Biochemist: Which surface does this antibody Fv cover on the putative anti-anti-sigma factor from Legionella? Numbering is sequential along each chain.

Target: MNKVDFKPDVDLTFKSVVEVRAKLYQTLMDDKTNLFTLDLSSVKHCDSAGLALLIEARKLCKKSNKAFEVIGMPAETQALAEFCGVKSILQAV

Starting Fv: VH: QVQLQESGPGLVKPSETLSVTCTVSGGSISDSFYIPGWIRQPPGKGLEWIGSIESSGKTYYNPSLKSRVTISVDTSKNQFSLKLSSVTAADTAVYYCARALGSYRFGTDELKIALIDHWGQGTLVTVSS VL: DIQMTQSPSTLSASVGDSVTITCRASQSVDFSVAWYQQKPGKAPKLLIYKVDILYSGVPSRFSGSGSGTEFTLTISSLQPDDFATYYCQQSYTHLVTFGQGTKLEIK

Computed backbone of the complex, before any changes:
């Protein structure tokens, strides 16, 4: 049983998401692991660009037949997901 | 800074109900990714998880205690509470409230506790005649 | 119900030593393991979660490893501040179980 962890230490916003996305893709492209864990416990702010990145990561993991877990979704991200009507995607299929 | 503070009577008589309240400051109890919970520690002994409550109101209780435990939330006061009924001397312990971060596995409706990063200072509750 | 068994129950060591504490789960818990440090009279503090991820502010001399049923906490180059009781915790299901604790003593 193998896992891959990715723990960004910068916010997930329009200003940072391109750089974070590149690192996330590099981490995801390599592999034989069957679980990808995205750890947001060090992220304080996430805007709609950051939320779009989370949805993209979900789709990429599903395409690669990997389990996808998210730890520590910030309160602001949760509120934004509700505002944007995508909360169910973050919590389920 | 999120802070947790337990309050309640420090002495409870056998067969009565133990009640402790946790007040949260510097953050909201209603955030669906944070999971309020209770842990206890009898003097000189290890940690025992009591239970937790999701933002949906769904509760998860330690099977050894589940018939006696109620955890509830009062969002208007930013508080959550523990009630433990029919106590005995074995329930004497330091009671900690805590906040956990959840982990969601996509493709399932599965929420697990990933880590418990905020703990109250603990309050000793003694069960004695 | 998943049981977590720690070994040893008590461990004596000197400043500068490296020590390993082991936690065994009664069934596979995947990567759902955390480690806590507790000093007398204080609440536990999170050190490591998801087997090997250091919590913010925890010194790098703390490390975790393992998968499935066997997990270790390693403390390299012990400092005076590290003498405490350590607990492992599993949360593979909605239920949480702690190990019984390991007391790390000086000398």

Structural biologist: Heavy CDR3 runs along the target's F68 to G72, pairing backbone with backbone. Heavy CDR1 meets helix residues A75 and Q78, and the light chain covers the target's N-terminus and the sheet around D39. All structures and binding effects here are computed predictions, not measurements. I call antibody residues heavy or light; the rest are the target's.

Biochemist: What does the first step, heavy Y104R with light D30N and F31Y, do?

Structural biologist: Heavy Y104 pairs with the V70 backbone and rests on Q91, light D30 grazes M1, and light F31 covers M1 to K3. The variant ranks far worse than the parent, meaning the best design so far. It has no reliable pose, so the cause is unclear.

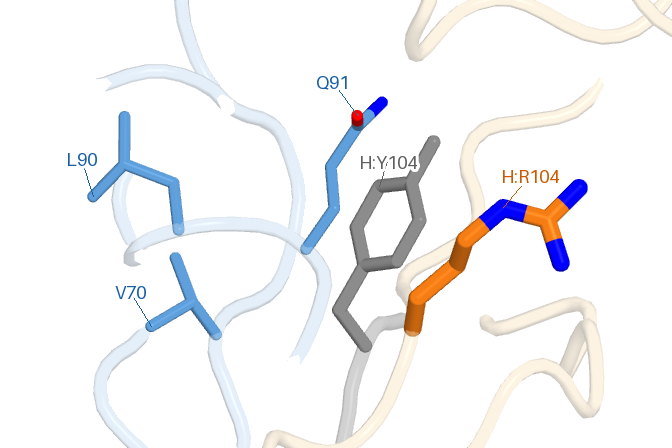
Heavy Y104R near target V70 and Q91, with the old side chain gray, the new one orange and target residues blue. These views use one predicted model apiece and draw its polar contacts as dashes; the text goes by what most predictions agree on, which may be fewer bonds.

Biochemist: And heavy G102S with light F31M and Y49F?

Structural biologist: Heavy G102 bonds to the G72 backbone, light F31 covers the N-terminus, and light Y49 hydrogen-bonds to K7, D39 and S41. Predicted binding is much weaker, with no dependable placement. Removing the tyrosine hydroxyl from that polar patch may contribute.

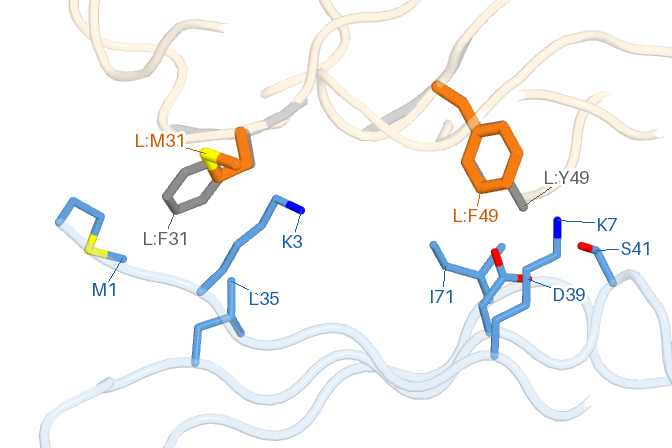
Light Y49F and F31M with target M1, K3, K7, D39 and S41.

Biochemist: What about heavy L101Y and light K50R?

Structural biologist: Heavy L101 lies against G72, while light K50 contacts K3 and forms a salt bridge with E69. The pair scores far below the parent, leaving the pose uncertain. Arginine keeps the charge, so size or shape at either site may be the problem.

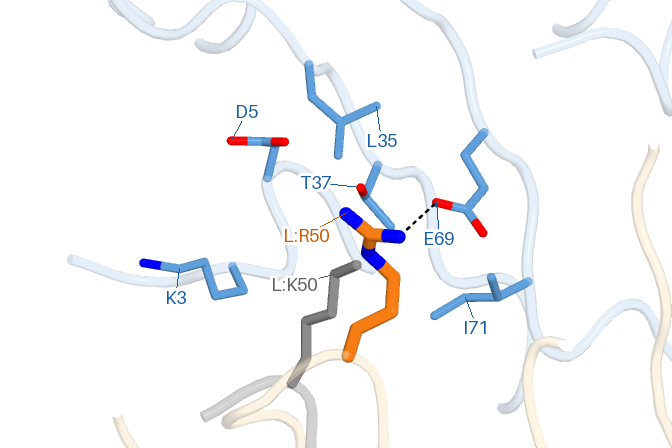
Light K50R among target K3, D5 and E69.

Biochemist: Heavy F33Y together with F106E?

Structural biologist: Heavy F33 touches M73 and Q78; heavy F106 nestles among R58, F68, V70 and L90. This is expected to reduce affinity sharply. No trustworthy pose emerges, but a carboxylate probably suits that largely hydrophobic pocket poorly.

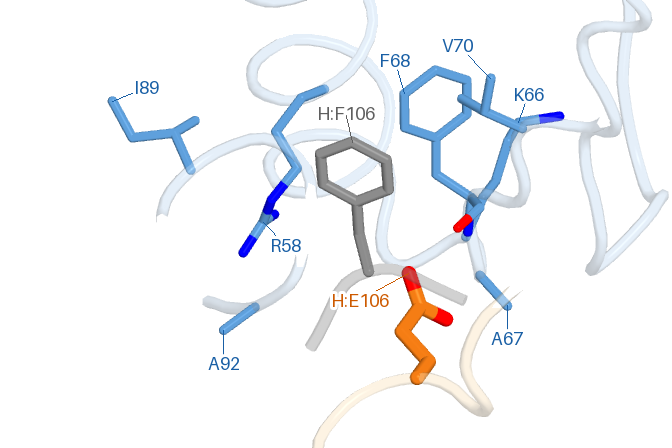
Heavy F106E beside target R58, F68 and V70.

Biochemist: Suppose heavy F33Y comes with heavy L101I and L115Y.

Structural biologist: Heavy F33 meets M73 and Q78, heavy L101 meets G72, and heavy L115 brushes I71. Predicted binding is stronger, and this becomes the parent. Heavy Y33 adds G72 packing, while heavy I101 only skims I71 and G72. Heavy Y115 hydrogen-bonds to S41, which light Y49 releases. Either new tyrosine could help, since each offers both a packing ring and a hydroxyl.

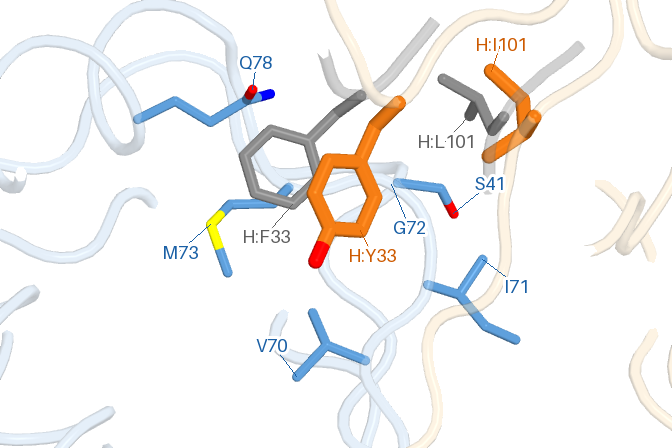
Heavy F33Y and L101I near target G72, M73 and Q78.

Biochemist: How about heavy Y34I with light S32Y and V51A?

Structural biologist: None of the original residues touches the target consistently. The result ranks far worse. Light Y32 gains packing and a hydrogen bond with E69, but light Y49 loses its K7 bond and D39 packing, and heavy Y33 leaves Q78. The added bulk may unsettle the wider interface.

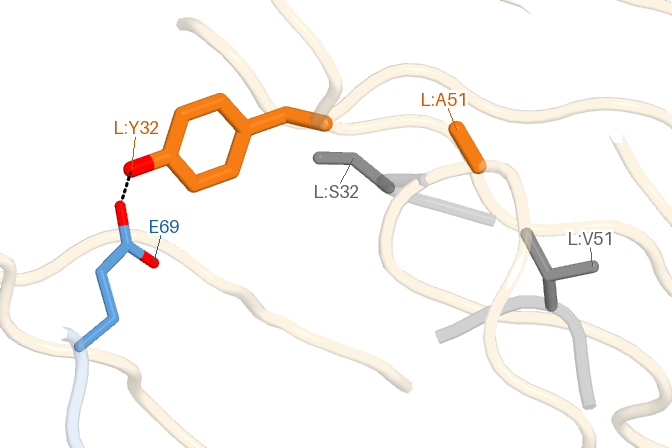
Light S32Y and V51A with target E69.

Biochemist: Take heavy D31T and Y104H, plus light K50R.

Structural biologist: Heavy D31 hydrogen-bonds to A75 and Q78, heavy Y104 to V70 and Q91, and light K50 holds K3 and E69. Predicted binding is far weaker, without a credible pose. Separate contact regions change together, so I cannot single one out.

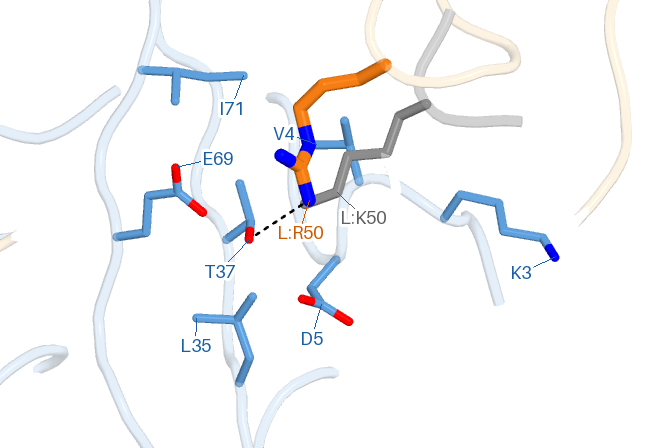
Light K50R near target K3, T37 and E69.

Biochemist: What happens with heavy Y34I and D109E?

Structural biologist: Neither position has a lasting target contact. The variant scores above the parent and replaces it. Heavy I34 still makes no contact and heavy E109 just reaches Q91, but heavy Y33 gains V70 and I71, suggesting an indirect benefit. The earlier loss involving heavy Y34I therefore probably reflects its light-chain companions.

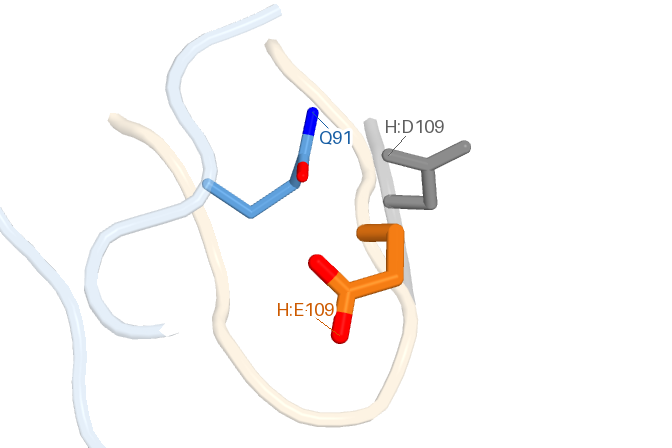
Heavy D109E beside target Q91.

Biochemist: And heavy F106L, L111I and Y115F?

Structural biologist: Heavy F106 fills its pocket, heavy L111 has no stable partner, and heavy Y115 now only grazes S41 and I71. This step ranks much worse, with unresolved placement. Leucine may be too small to replace the pocket's aromatic ring, though that substitution is not isolated.

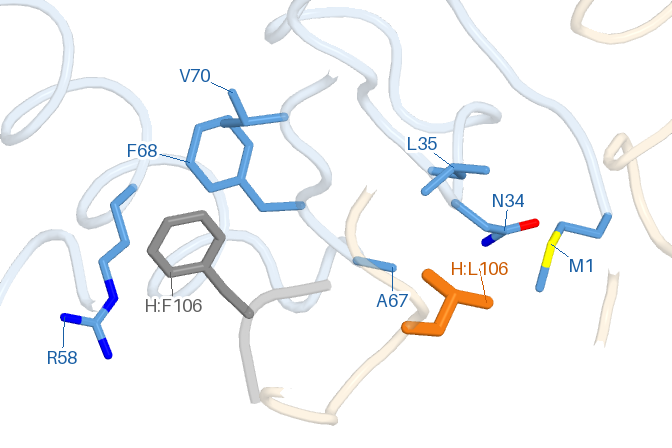
Heavy F106L with target R58, F68 and V70.

Biochemist: What of heavy Y33I and I101R?

Structural biologist: Heavy Y33 spans V70 to M73 and Q78; heavy I101 skims I71 and G72. These substitutions are expected to reduce affinity greatly. Without a reliable pose, I can only suspect the lost ring or the added charge.

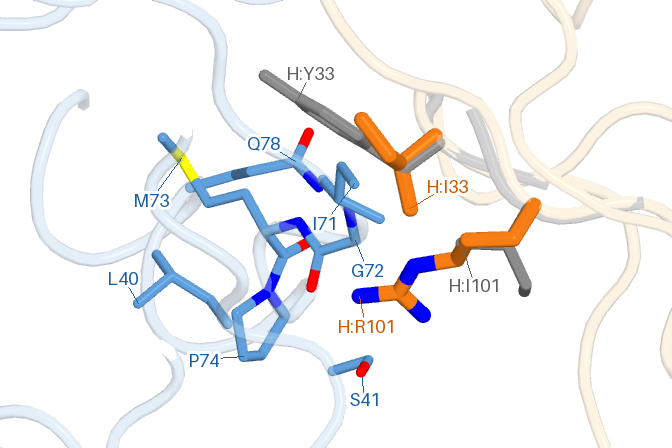
Heavy Y33I and I101R near target I71, G72, M73 and Q78.

Biochemist: Next, heavy D31G and Y104F with light F31L?

Structural biologist: Heavy D31 bonds to Q78, heavy Y104 to V70, and light F31 touches M1 to K3 and L35. It ranks about level, so the parent stays. Heavy G31 loses the bond and light L31 keeps only K3, while heavy F104 retains backbone pairing and meets Q91. Its hydroxyl thus looks dispensable. New light K50 contacts with D5 and T37 may offset the losses.

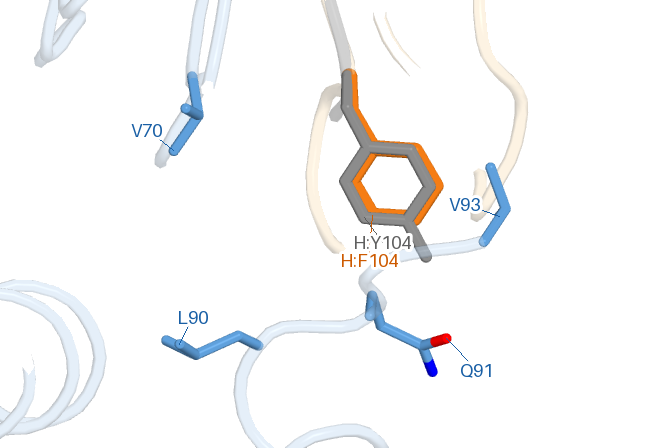
Heavy Y104F beside target V70 and Q91.

Biochemist: How does heavy S103R fare with light D30L and K50R?

Structural biologist: Heavy S103 and light K50 both engage E69, and light D30 brushes M1. It scores far below the parent and cannot be placed reliably. Two arginines might crowd E69. Light K50R recurs in large losses, though never alone.

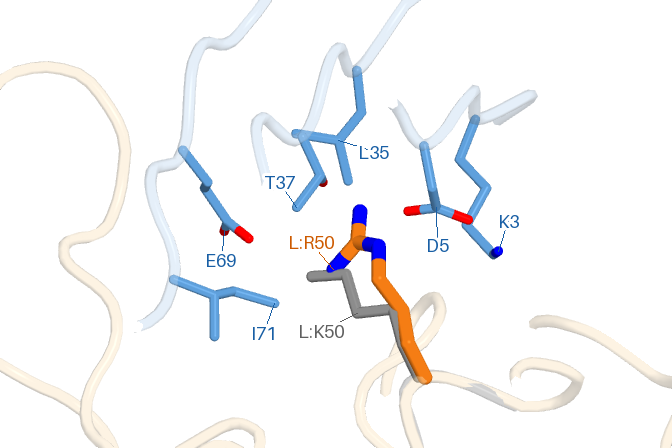
Light K50R with target K3, E69 and I71.

Biochemist: And heavy D31N, P36L and G107D?

Structural biologist: Heavy D31 bonds to Q78; the others lack steady contacts. The combination is expected to enhance affinity and becomes the parent. Heavy N31 keeps that bond and packs against A75, heavy D107 grazes A67 and F68, and heavy L36 stays out of contact. Heavy Y33 gains A92 but loses I71, and heavy R105 loses its E69 salt bridge. Replacing proline and glycine may reshape the loops, but credit is uncertain.

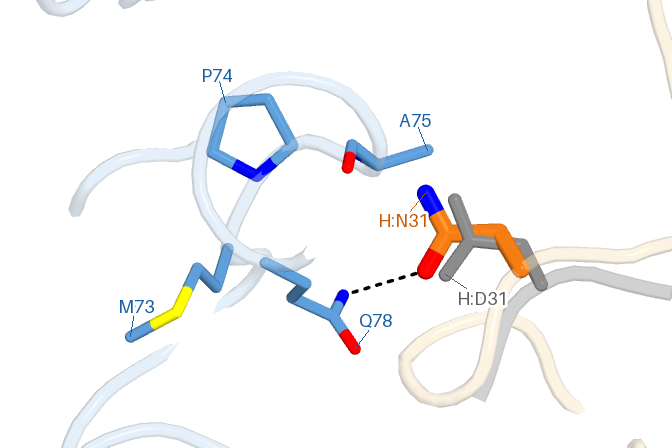
Heavy D31N near target A75 and Q78.

Biochemist: What follows from heavy Y104Q, F106P and D107I?

Structural biologist: Heavy Y104 and F106 pair with the V70 and F68 backbones, and heavy D107 skirts A67 and F68. Predicted binding is much weaker. The pose changes, putting all three new residues around K32 to N34. Proline lacks both an amide hydrogen and an aromatic ring, so it plausibly disrupts strand pairing and pocket filling together.

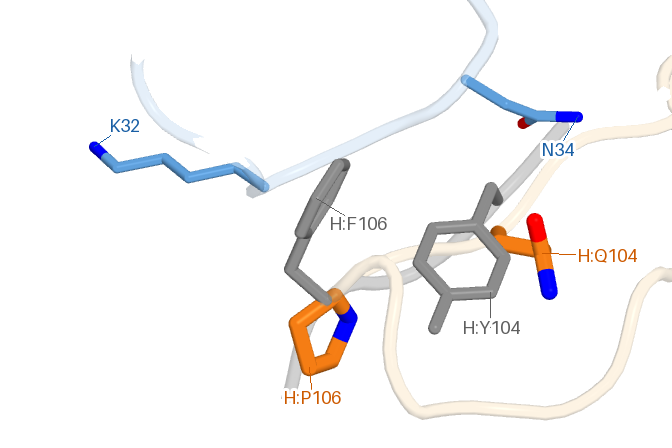
Heavy Y104Q and F106P with target K32 and N34.

Biochemist: Consider heavy E54Y and L111F with light K50Y.

Structural biologist: Heavy E54 has no regular partner, heavy L111 grazes A92, and light K50 engages K3, E69 and I71. This ranks worse. Heavy Y54 adds no contact, heavy F111 reaches V93, and light Y50 lies against K3 and I71. That packing may not repay the lost E69 salt bridge.

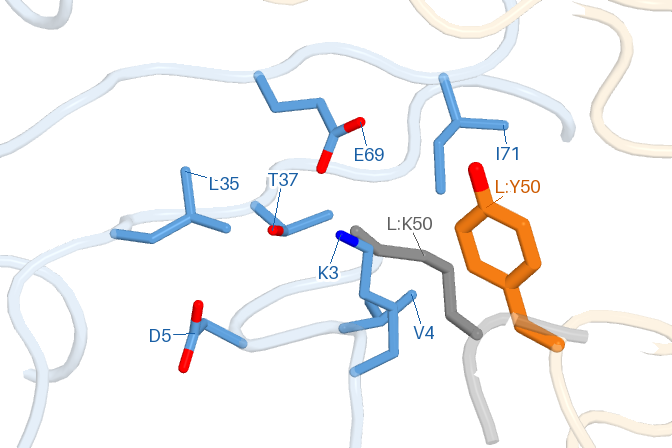
Light K50Y among target K3, E69 and I71.

Biochemist: Heavy Y33D, S56G and L111N?

Structural biologist: Heavy Y33 covers V70, G72, M73, Q78 and A92; heavy S56 and L111 brush V93 and A92, respectively. The variant scores below the parent. Heavy D33 retains only M73, the other two lose touch, and heavy N31 drops its Q78 bond. A short, charged side chain probably cannot cover this patch.

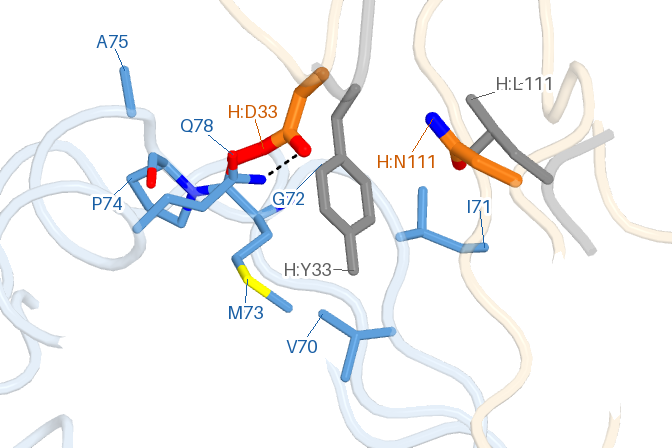
Heavy Y33D and L111N with target V70, M73 and Q78.

Biochemist: What about heavy Y33M and S56W with light D52E?

Structural biologist: Heavy Y33 covers that same patch, heavy S56 brushes V93, and light D52 forms a salt bridge with K3. Predicted binding is weaker. Heavy W56 gains I89 and A92, but heavy M33 misses Q78 and A92, light E52 loses the bridge, and heavy F106 leaves L90. The losses apparently outweigh the new packing.

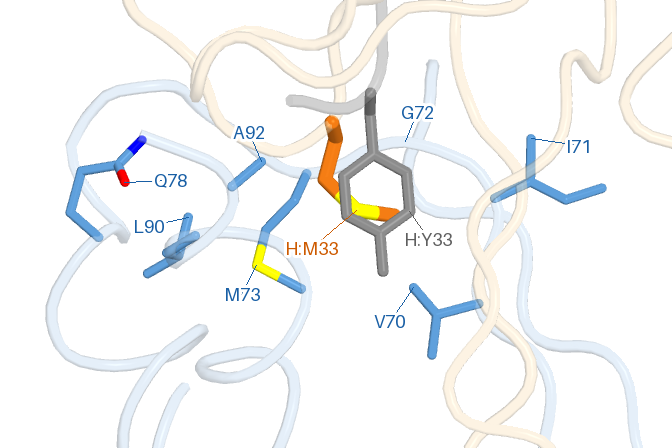
Heavy Y33M near target V70, G72, M73 and Q78.

Biochemist: And heavy Y33F and G102W with light I53L?

Structural biologist: Heavy Y33 stretches from V70 to Q78 and A92, heavy G102 pairs with G72, and light I53 rests on D5. This step ranks worse. Heavy W102 and light L53 preserve their contacts, but heavy F33 covers M73 to A75 and Q78 instead, and heavy N31 loses its Q78 bond. The missing hydroxyl or the bulky tryptophan could shift the ring.

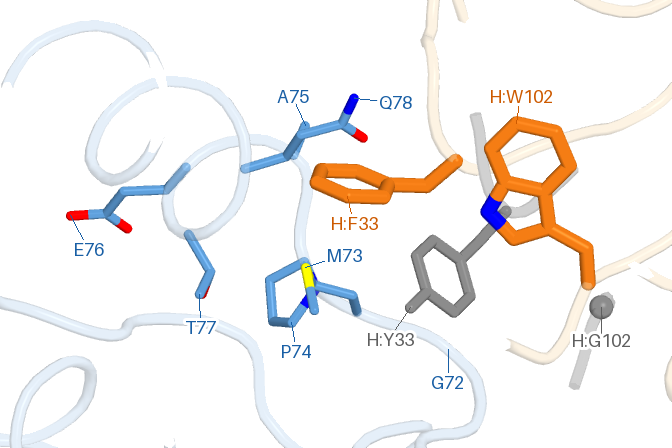
Heavy Y33F and G102W beside target G72, M73, A75 and Q78.

Biochemist: Which design is best overall?

Structural biologist: The one carrying heavy D31N, F33Y, Y34I, P36L, L101I, G107D, D109E and L115Y, with the light chain unchanged. It ranks far better than the start, with a confidently predicted interface.

Final Fv: VH: QVQLQESGPGLVKPSETLSVTCTVSGGSISNSYIILGWIRQPPGKGLEWIGSIESSGKTYYNPSLKSRVTISVDTSKNQFSLKLSSVTAADTAVYYCARAIGSYRFDTEELKIAYIDHWGQGTLVTVSS VL: DIQMTQSPSTLSASVGDSVTITCRASQSVDFSVAWYQQKPGKAPKLLIYKVDILYSGVPSRFSGSGSGTEFTLTISSLQPDDFATYYCQQSYTHLVTFGQGTKLEIK

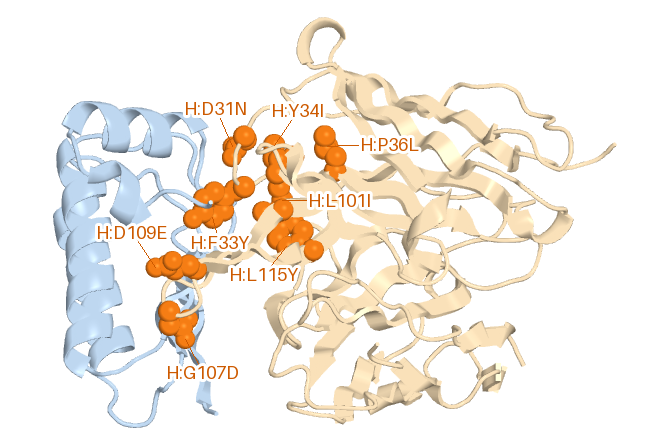
The final complex, with the target pale blue, the binder pale orange and side chains that differ from the start as orange spheres.

Biochemist: So what does this target want?

Structural biologist: The predictions favor backbone pairing from heavy 102, 104 and 106 to G72, V70 and F68, with an aromatic ring at heavy 104 and phenylalanine in the pocket at heavy 106. They favor tyrosine at heavy 33 for broad packing, small polar residues at heavy 31 and 32 for Q78, and hydroxyls at heavy 103 and 115 for E69 and S41. On the light chain, they favor tyrosine 49 for K7 and D39, lysine 50 opposite E69, and aspartate 52 opposite K3. Because substitutions come in groups, these preferences are inferences. They argue against replacing heavy F106 or light K50, removing the ring at heavy 33, or adding bulk that gains one contact at the expense of established ones.